Interviewer: What is the target?

Designer: It is a DUF1499 domain-containing protein from an unclassified Endozoicomonas, possibly just one domain of it. The binder is a 65-residue minibinder. The structures and outcomes we discuss, however plausible, are computed rather than measured.

Interviewer: The target sequence is: MSCPDTPNCVSSQATGDQYIAPLVAPESTSKSNTPEIKQTLIDILSRWPRTEVTSNKNNIITAVISSRWMGFKDDLVLVVNNDESVDVRSSSRTGHYDFGVNRERVEELRGDLTR

The starting binder is: QFFNDISDARRAYRLRKFVEMVTKALPKALENVERAARNGDDIDEEELLQDIEYFLRQALYYLFP

Predicted structure:
């Protein structure tokens, strides 16, 4: 799950400026059963504006985020690993430089995952 | 002349990408605005401005990286 050579992509499997840390399952300090991290991620993405989960087969979740007016689309790919870490890629379909939008999206997801 | 040919090719590539982005994005924006008007949808002016600003920053980045 790599990025093209354009600065509008971040990936947990990229190097350098395109690198972003994988997501990590939140630590549970309670005895309550929490849903699987995969279902938690789908629930979070379902609440995001203009975001459609396009596939959730096996351990892989894909989603498309759209702008309201200009027709921009970004792709998000999440791979839930056996150790419950989540490899991630967020990338724009158009343009060259995303001004940090894809990195901000992943960090927002990381924050939502821990709430 | 060889060096000039390379510089011209890079400029032509950037101009092509700019034109491609504009020709794809502007018709879509017009279509969405016209649909909103026909449907009587409220147009959030702040959201529209933000989309336009992001588009302009993206397009101009090809010309002035």
């Amino acid at each position: 799950m790599s990025c093209p050579d354009t600065p509008n992509c971040v990936s947990s499997q990229a190097t350098g400026d395109q690198y972003i840390a994988p997501l990590v399952a939140p630590e549970s300090t309670s005895k309550s059963n929490t849903p699987e991290i995969k279902q938690t991620l789908i629930d979070i993405l379902s609440r995001w504006p203009r975001t459609e989960v396009t596939s959730n087969k096996n351990n892989i979740i894909t989603a498309v985020i759209s702008s309201r007016w200009m027709g921009f689309k970004d792709d998000l790919v999440l791979v839930v690993n056996n150790d419950e870490s989540v490899d991630v890629r967020s990338s724009s379909r158009t343009g060259h430089y995303d001004f940090g939008v894809n990195r901000e999206r992943v960090e927002e997801l990381r924050g939502d995952l821990t709430r | 002349q060889f060096f000039n040919d390379i510089s011209d090719a890079r400029r032509a590539y950037r101009l092509r990408k700019f034109v491609e982005m504009v020709t794809k994005a502007l018709p879509k924006a017009l279509e969405n605005v016209e649909r909103a008007a026909r449907n009587g949808d409220d147009i959030d002016e702040e959201e529209l401005l933000q989309d336009i600003e992001y588009f302009l920053r993206q397009a101009l980045y090809y010309l002035f990286p």

Where is the site?

Designer: Mostly on two target stretches, Ser67 to Phe72 and Ser92 to Phe99, largely loop, with Arg50 nearby. Binder helices 1 and 2 meet the first stretch, and helix 2 continues along the second. Each trial edits the parent sequence, meaning the best design so far.

Interviewer: The first trial combines A25S, N32F, L48K and R57F. Is it predicted to bind worse than the parent sequence?

Designer: Yes, far worse, with no reliable pose. In the parent sequence, binder Asn32 hydrogen-bonds to the backbone of target Trp69 and Leu48 lies against that residue, while Ala25 grazes target Met70 and Arg57 rests on Phe99. Phenylalanine cannot make asparagine's side-chain bond, and lysine brings charge to a greasy contact. Either could matter, but neither is isolated.

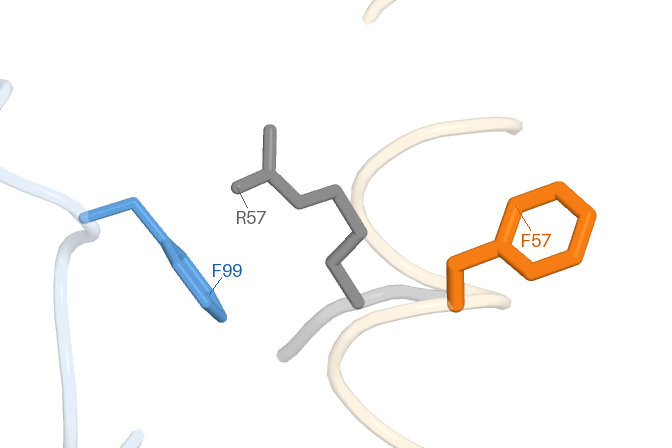
R57F near target Phe99, laid onto the earlier pose, with the old side chain gray, the new one orange and target residues blue. Dashes in these pictures mark polar contacts in a single prediction; the description keeps to bonds found in a majority of the models.

Interviewer: Does Y54R gain or lose predicted affinity?

Designer: Neither, so the parent sequence stays. On helix 2, Tyr54 touches target Phe72 and Val101. Arginine keeps the Phe72 contact and forms a salt bridge with target Asp74. Elsewhere, binder Asp51 gains a hydrogen bond to target Ser67 but loses one to the Arg68 backbone. Gains and losses may simply cancel.

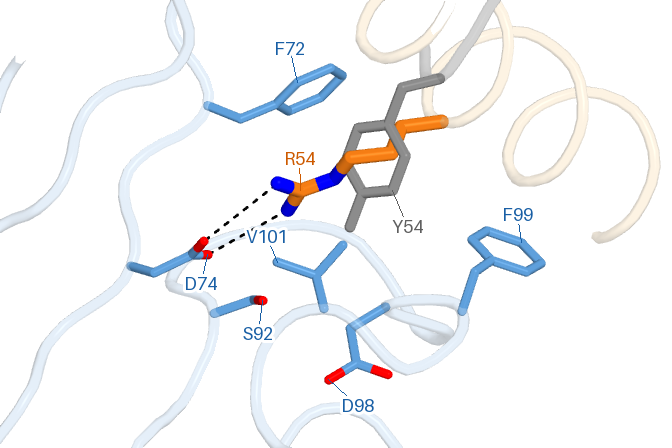
Y54R with target Phe72, Asp74, Ser92, Asp98, Phe99 and Val101.

Interviewer: Are A25S, A29E, E47M and R57K together a predicted improvement?

Designer: No, a step backward, and the pose is uncertain. E47M removes the charge that pairs with target Arg50, and A29E puts an acid where alanine touches target Met70. Those seem likelier liabilities than the milder edits beside target Met70 and Phe99, though the trial cannot separate them.

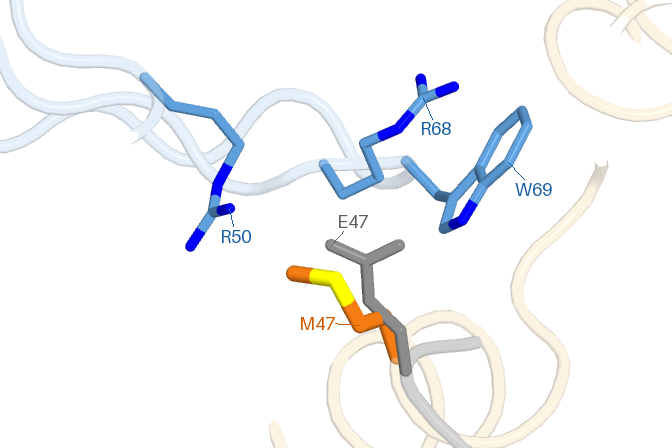
E47M with target Arg50, Arg68 and Trp69.

Interviewer: What does D51K do to modelled binding?

Designer: It becomes far weaker, and no dependable pose emerges. Asp51, on helix 2, hydrogen-bonds to the backbone of target Arg68, Trp69 and Met70. A carboxylate suits a loop presenting backbone NH groups. Lysine is positive and cannot accept those bonds, which probably explains why this one edit costs so much.

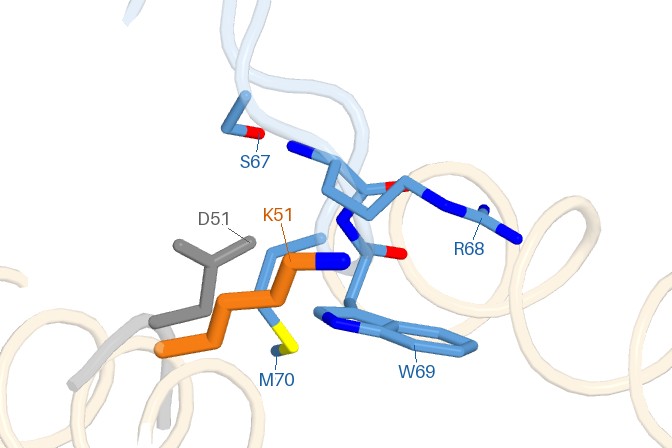
D51K laid onto the earlier pose, with target Ser67, Arg68, Trp69 and Met70.

Interviewer: Do L26R, A29M and N32G give better predicted affinity?

Designer: No, far poorer, without a trustworthy pose. All are on helix 1. Leu26 brushes target Met70 and Ala29 sits against it, and both become longer. Glycine removes Asn32's bond to the target Trp69 backbone and may loosen the helix. The blame cannot be divided.

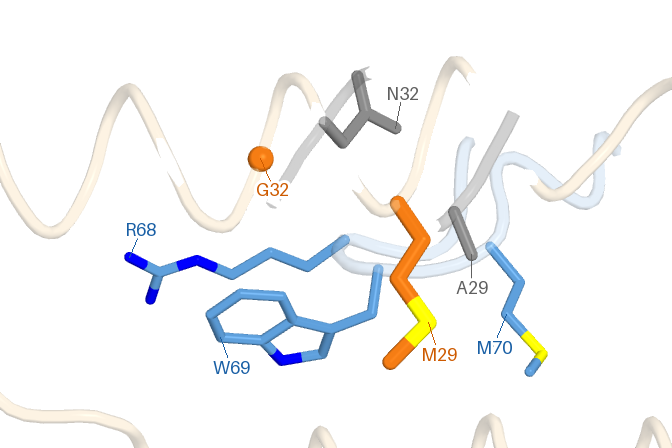
A29M and N32G with target Arg68, Trp69 and Met70.

Interviewer: Is a variant with A36E, D51N, F55V and Y61F expected to bind worse?

Designer: Yes, much worse, and its placement is unresolved. D51N neutralizes the acid facing the target loop, A36E puts charge beside target Trp69, and F55V shrinks the side chain covering target Met70 and Phe72. Y61F removes a hydroxyl near target His96. Several could contribute.

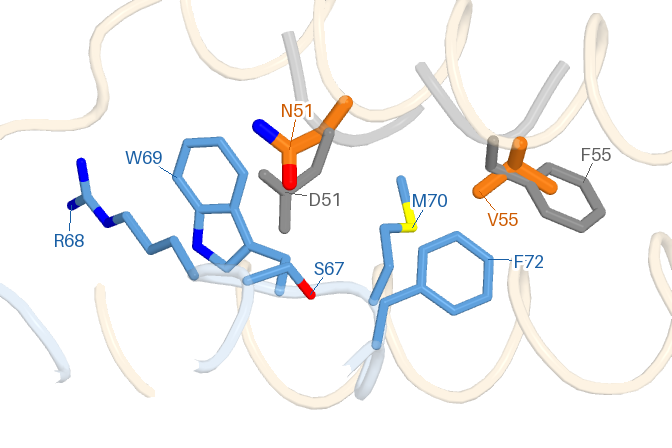
D51N and F55V with target Ser67, Arg68, Trp69, Met70 and Phe72.

Interviewer: Does D51E gain or lose computed affinity?

Designer: It gains a great deal and becomes the parent sequence. Glu51 keeps the bonds to the backbone of target Arg68, Trp69 and Met70, and adds one to Ser67. Its extra methylene plausibly lets the same charge reach all of them at once. Binder Ala29 and Glu47 also gain hydrogen bonds to target Trp69, and Ala25 meets Phe72, although some packing elsewhere is lost.

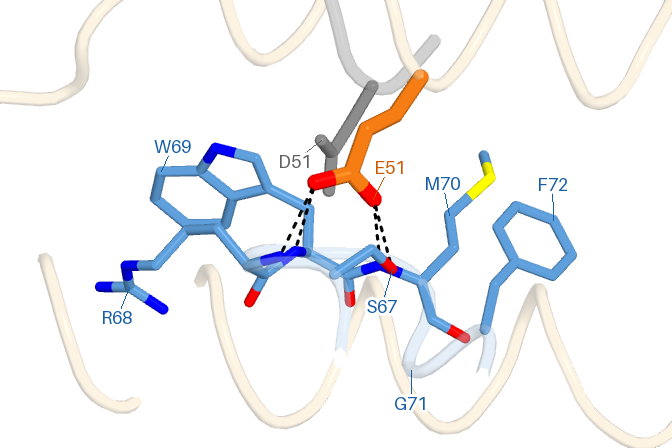
D51E with target Ser67, Arg68, Trp69, Met70, Gly71 and Phe72.

Interviewer: Are F18A, M21F and E53V a predicted improvement on that parent sequence?

Designer: No, a large step backward. None of these positions has a steady target contact beforehand, and Phe21 actually adds packing on target Phe72 and Gly95. The contacts don't explain the loss. Removing the bulky Phe18 might unsettle the binder itself, but that is conjecture.

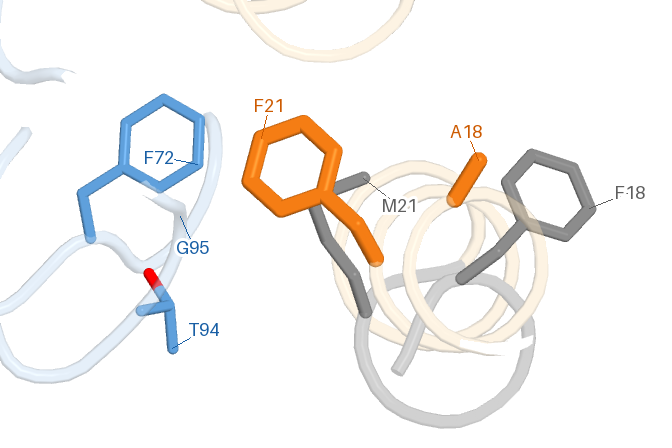
M21F and F18A with target Phe72, Thr94 and Gly95.

Interviewer: What consequence do K28E, A36S, E47K and Y61W have in the model?

Designer: Binding becomes much weaker. Binder Glu47 pairs with target Arg50 and contacts Arg68 and Trp69, whereas Lys47 holds none of these, perhaps repelled by the arginines. Trp61 keeps target His96 but loses Tyr97. Glu28 adds contact with target Gly71 and Ser36 bonds to Arg68, yet the combination still loses.

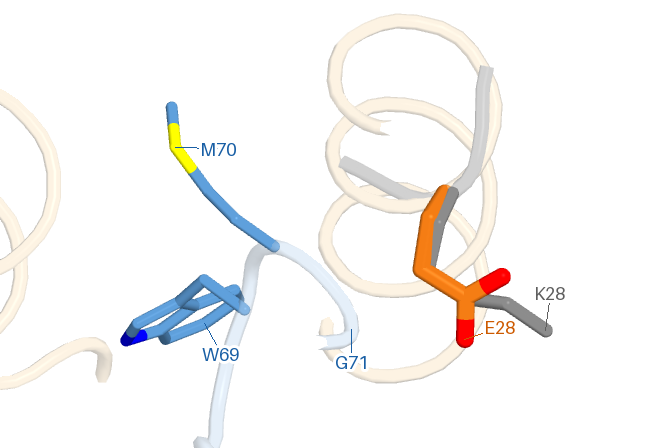
K28E with target Trp69, Met70 and Gly71.

Interviewer: Do A36L, D44L and F55Y give better expected affinity?

Designer: No, far poorer, with no convincing pose. Ala36 sits against target Trp69, so leucine may crowd it. Asp44, in the binder's loop, only skims that residue. F55Y adds a polar hydroxyl to a ring lying on nonpolar target Met70 and Phe72. No single cause is established.

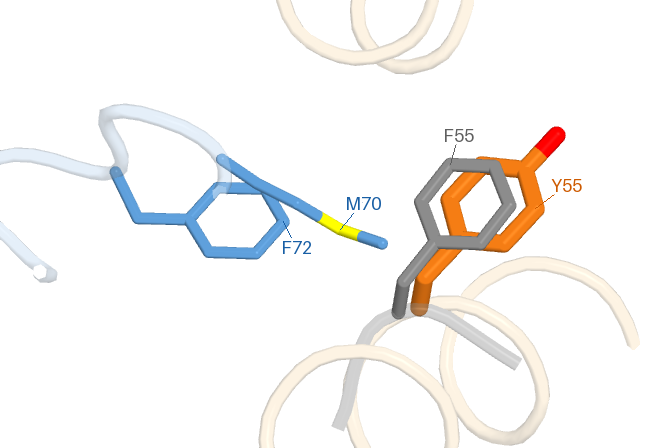
F55Y with target Met70 and Phe72.

Interviewer: Is the L48I variant predicted to bind worse?

Designer: Yes, it is worse. Both side chains touch target Trp69, and binder Asp41 even gains a salt bridge with target Arg68, so the contacts offer no explanation. Isoleucine branches nearer the backbone, which may suit helix 2 or the tryptophan's surface less well.

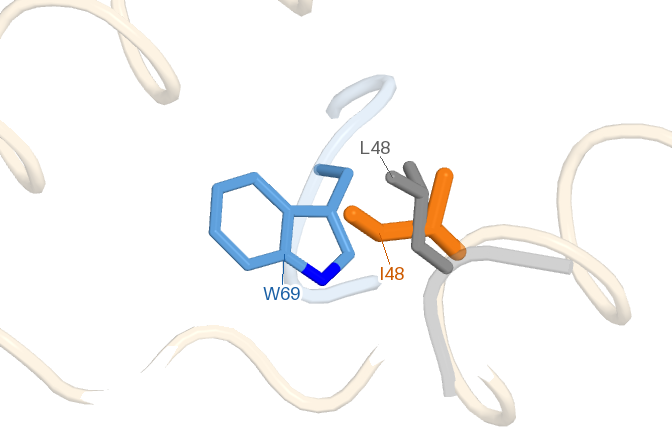
L48I with target Trp69.

Interviewer: Do A25V, L48V and Y61L gain or lose modelled affinity?

Designer: They lose a lot. Val25 adds target Met70 to its Phe72 contact, Val48 still touches Trp69, and Leu61 trades His96 for Phe99. The backbone hydrogen bond between binder Ala29 and target Trp69 disappears. Valine at 48 branches as isoleucine does, so it is a suspect, though not isolated.

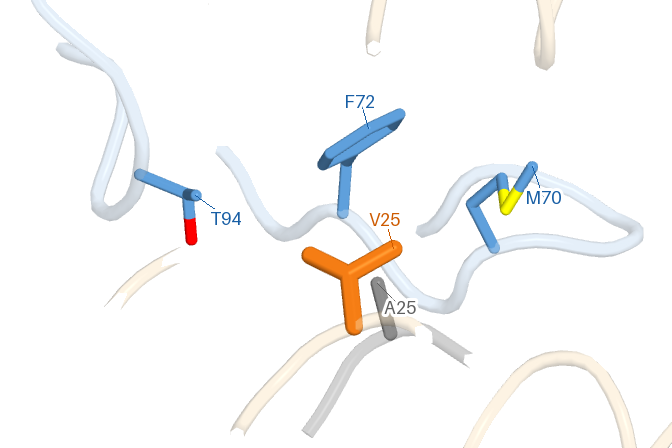
A25V with target Met70, Phe72 and Thr94.

Interviewer: Are I43V, E53V and R57T a predicted improvement?

Designer: Yes, and all three enter the parent sequence. Val43, in the binder's loop, still touches target Trp69, Thr57 still touches Phe99, and Val53 has no steady contact. The changes lie elsewhere: binder Met21 regains target Phe72, Asp41 pairs with Arg68, and Tyr54 bonds to the Thr94 backbone, while Glu47 lets go of Trp69. Smaller side chains may let the binder settle differently, but no one edit earns the credit.

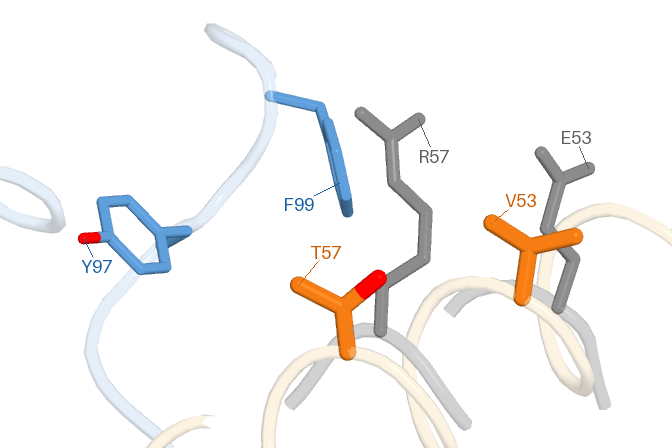
R57T and E53V with target Tyr97 and Phe99.

Interviewer: What do K28N, L48I and T57M do to predicted binding?

Designer: It becomes far weaker. Asn28 adds a hydrogen bond to the backbone of target Met70, while Ile48 and Met57 keep their contacts with target Trp69 and Phe99. The contacts don't account for this. L48I is already unfavorable alone, so it probably contributes.

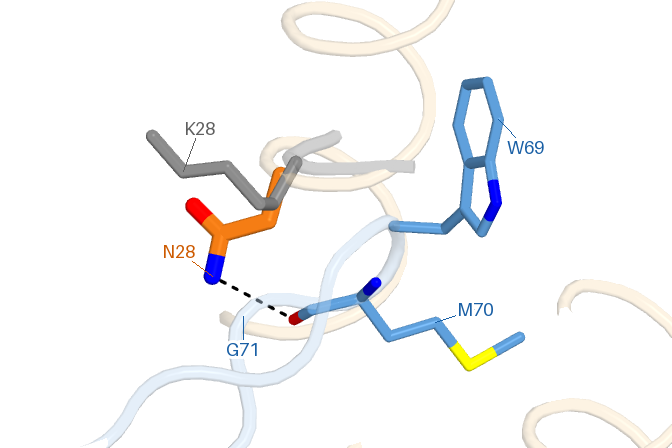
K28N with target Trp69, Met70 and Gly71.

Interviewer: Does A29L give better computed affinity?

Designer: No, about equal, so Ala29 stays. Leucine keeps the backbone hydrogen bond to target Trp69 and adds packing on Trp69 and Met70. There seems to be room for it, but the extra contact brings no clear benefit.

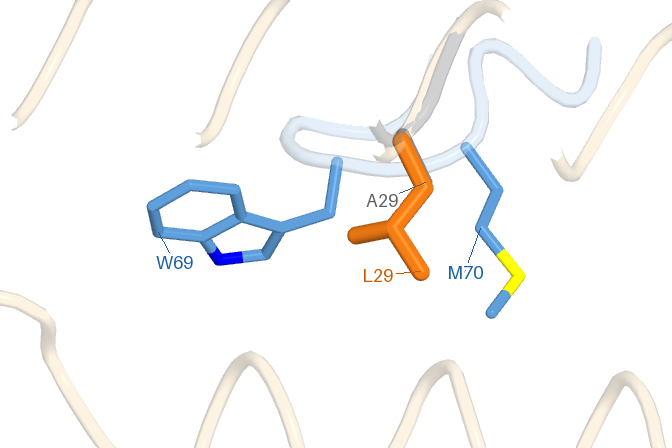
A29L with target Trp69 and Met70.

Interviewer: Is the variant with K28N, A37R, Q58N and Y61H predicted to bind worse?

Designer: No, it is better, and it becomes the parent sequence. Asn28 again bonds to the target Met70 backbone. Asn58 keeps glutamine's bonds to the backbone of target His96 and Tyr97, His61 keeps tyrosine's bond to His96, and Arg37 has no steady contact. Binder Glu47 returns to target Trp69, while the salt bridges to Arg50 and Arg68 go. Asn28's bond may help, but it also appears in a losing trial and is never tested alone.

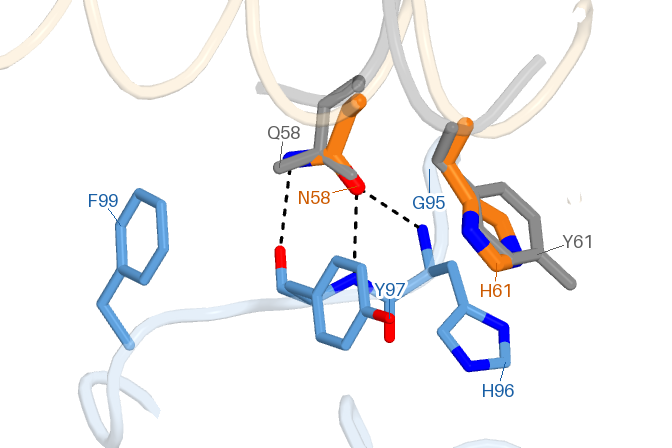
Q58N and Y61H with target Gly95, His96, Tyr97 and Phe99.

Interviewer: Do M21L, N32F, E47W and E51H gain or lose expected affinity?

Designer: They lose heavily, leaving no credible pose. Histidine replaces the carboxylate holding the target's Ser67 to Met70 stretch, which fits the D51K result. N32F and E47W also replace residues that hydrogen-bond to target Trp69, and M21L alters a contact with Phe72, so the damage may be shared.

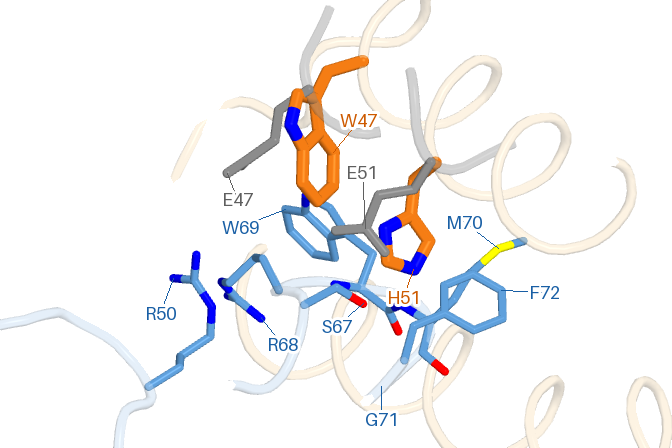
E51H and E47W laid onto the earlier pose, with target Arg50, Ser67, Arg68, Trp69, Met70, Gly71 and Phe72.

Interviewer: Which design is best overall?

Designer: The one carrying K28N, A37R, I43V, D51E, E53V, R57T, Q58N and Y61H. It is predicted to bind far better than the start, with a confidently modelled interface. Its sequence is: QFFNDISDARRAYRLRKFVEMVTKALPNALENVERARRNGDDVDEEELLQEIVYFLTNALHYLFP

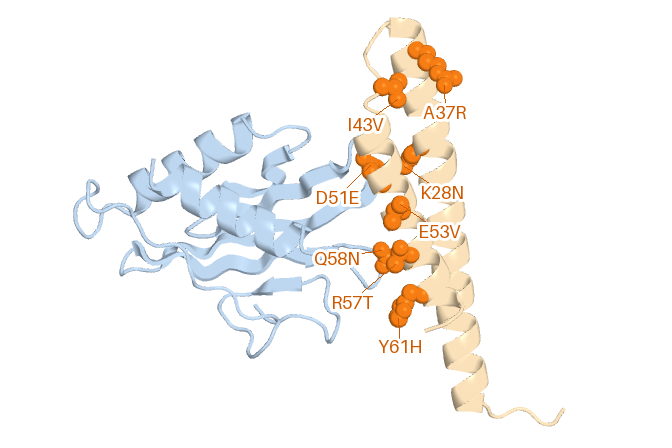
The final complex, with the target pale blue, the binder pale orange and side chains that differ from the start as orange spheres.

Interviewer: What does this target want from a binder?

Designer: Above all, the predictions favor an acid at binder position 51, glutamate over aspartate, facing target Ser67 and the backbone from Arg68 to Met70. Around target Trp69 they favor nonpolar packing from Val33, Ala36, Val43 and Leu48, with hydrogen bonds from Asn32, Glu47 and the Ala29 backbone. Binder Met21, Ala25 and Phe55 cover the greasy patch of target Met70 and Phe72. Compact polar residues at 28, 58 and 61 suit the target's loops, although that evidence comes from combined edits. Position 54 tolerates arginine and position 29 leucine.

The predictions argue against lysine at 51 and isoleucine at 48 and, less directly, against any loss of the acids at 47 and 51, of Asn32 or of Phe55. An added salt bridge or more packing does not by itself bring better predicted binding.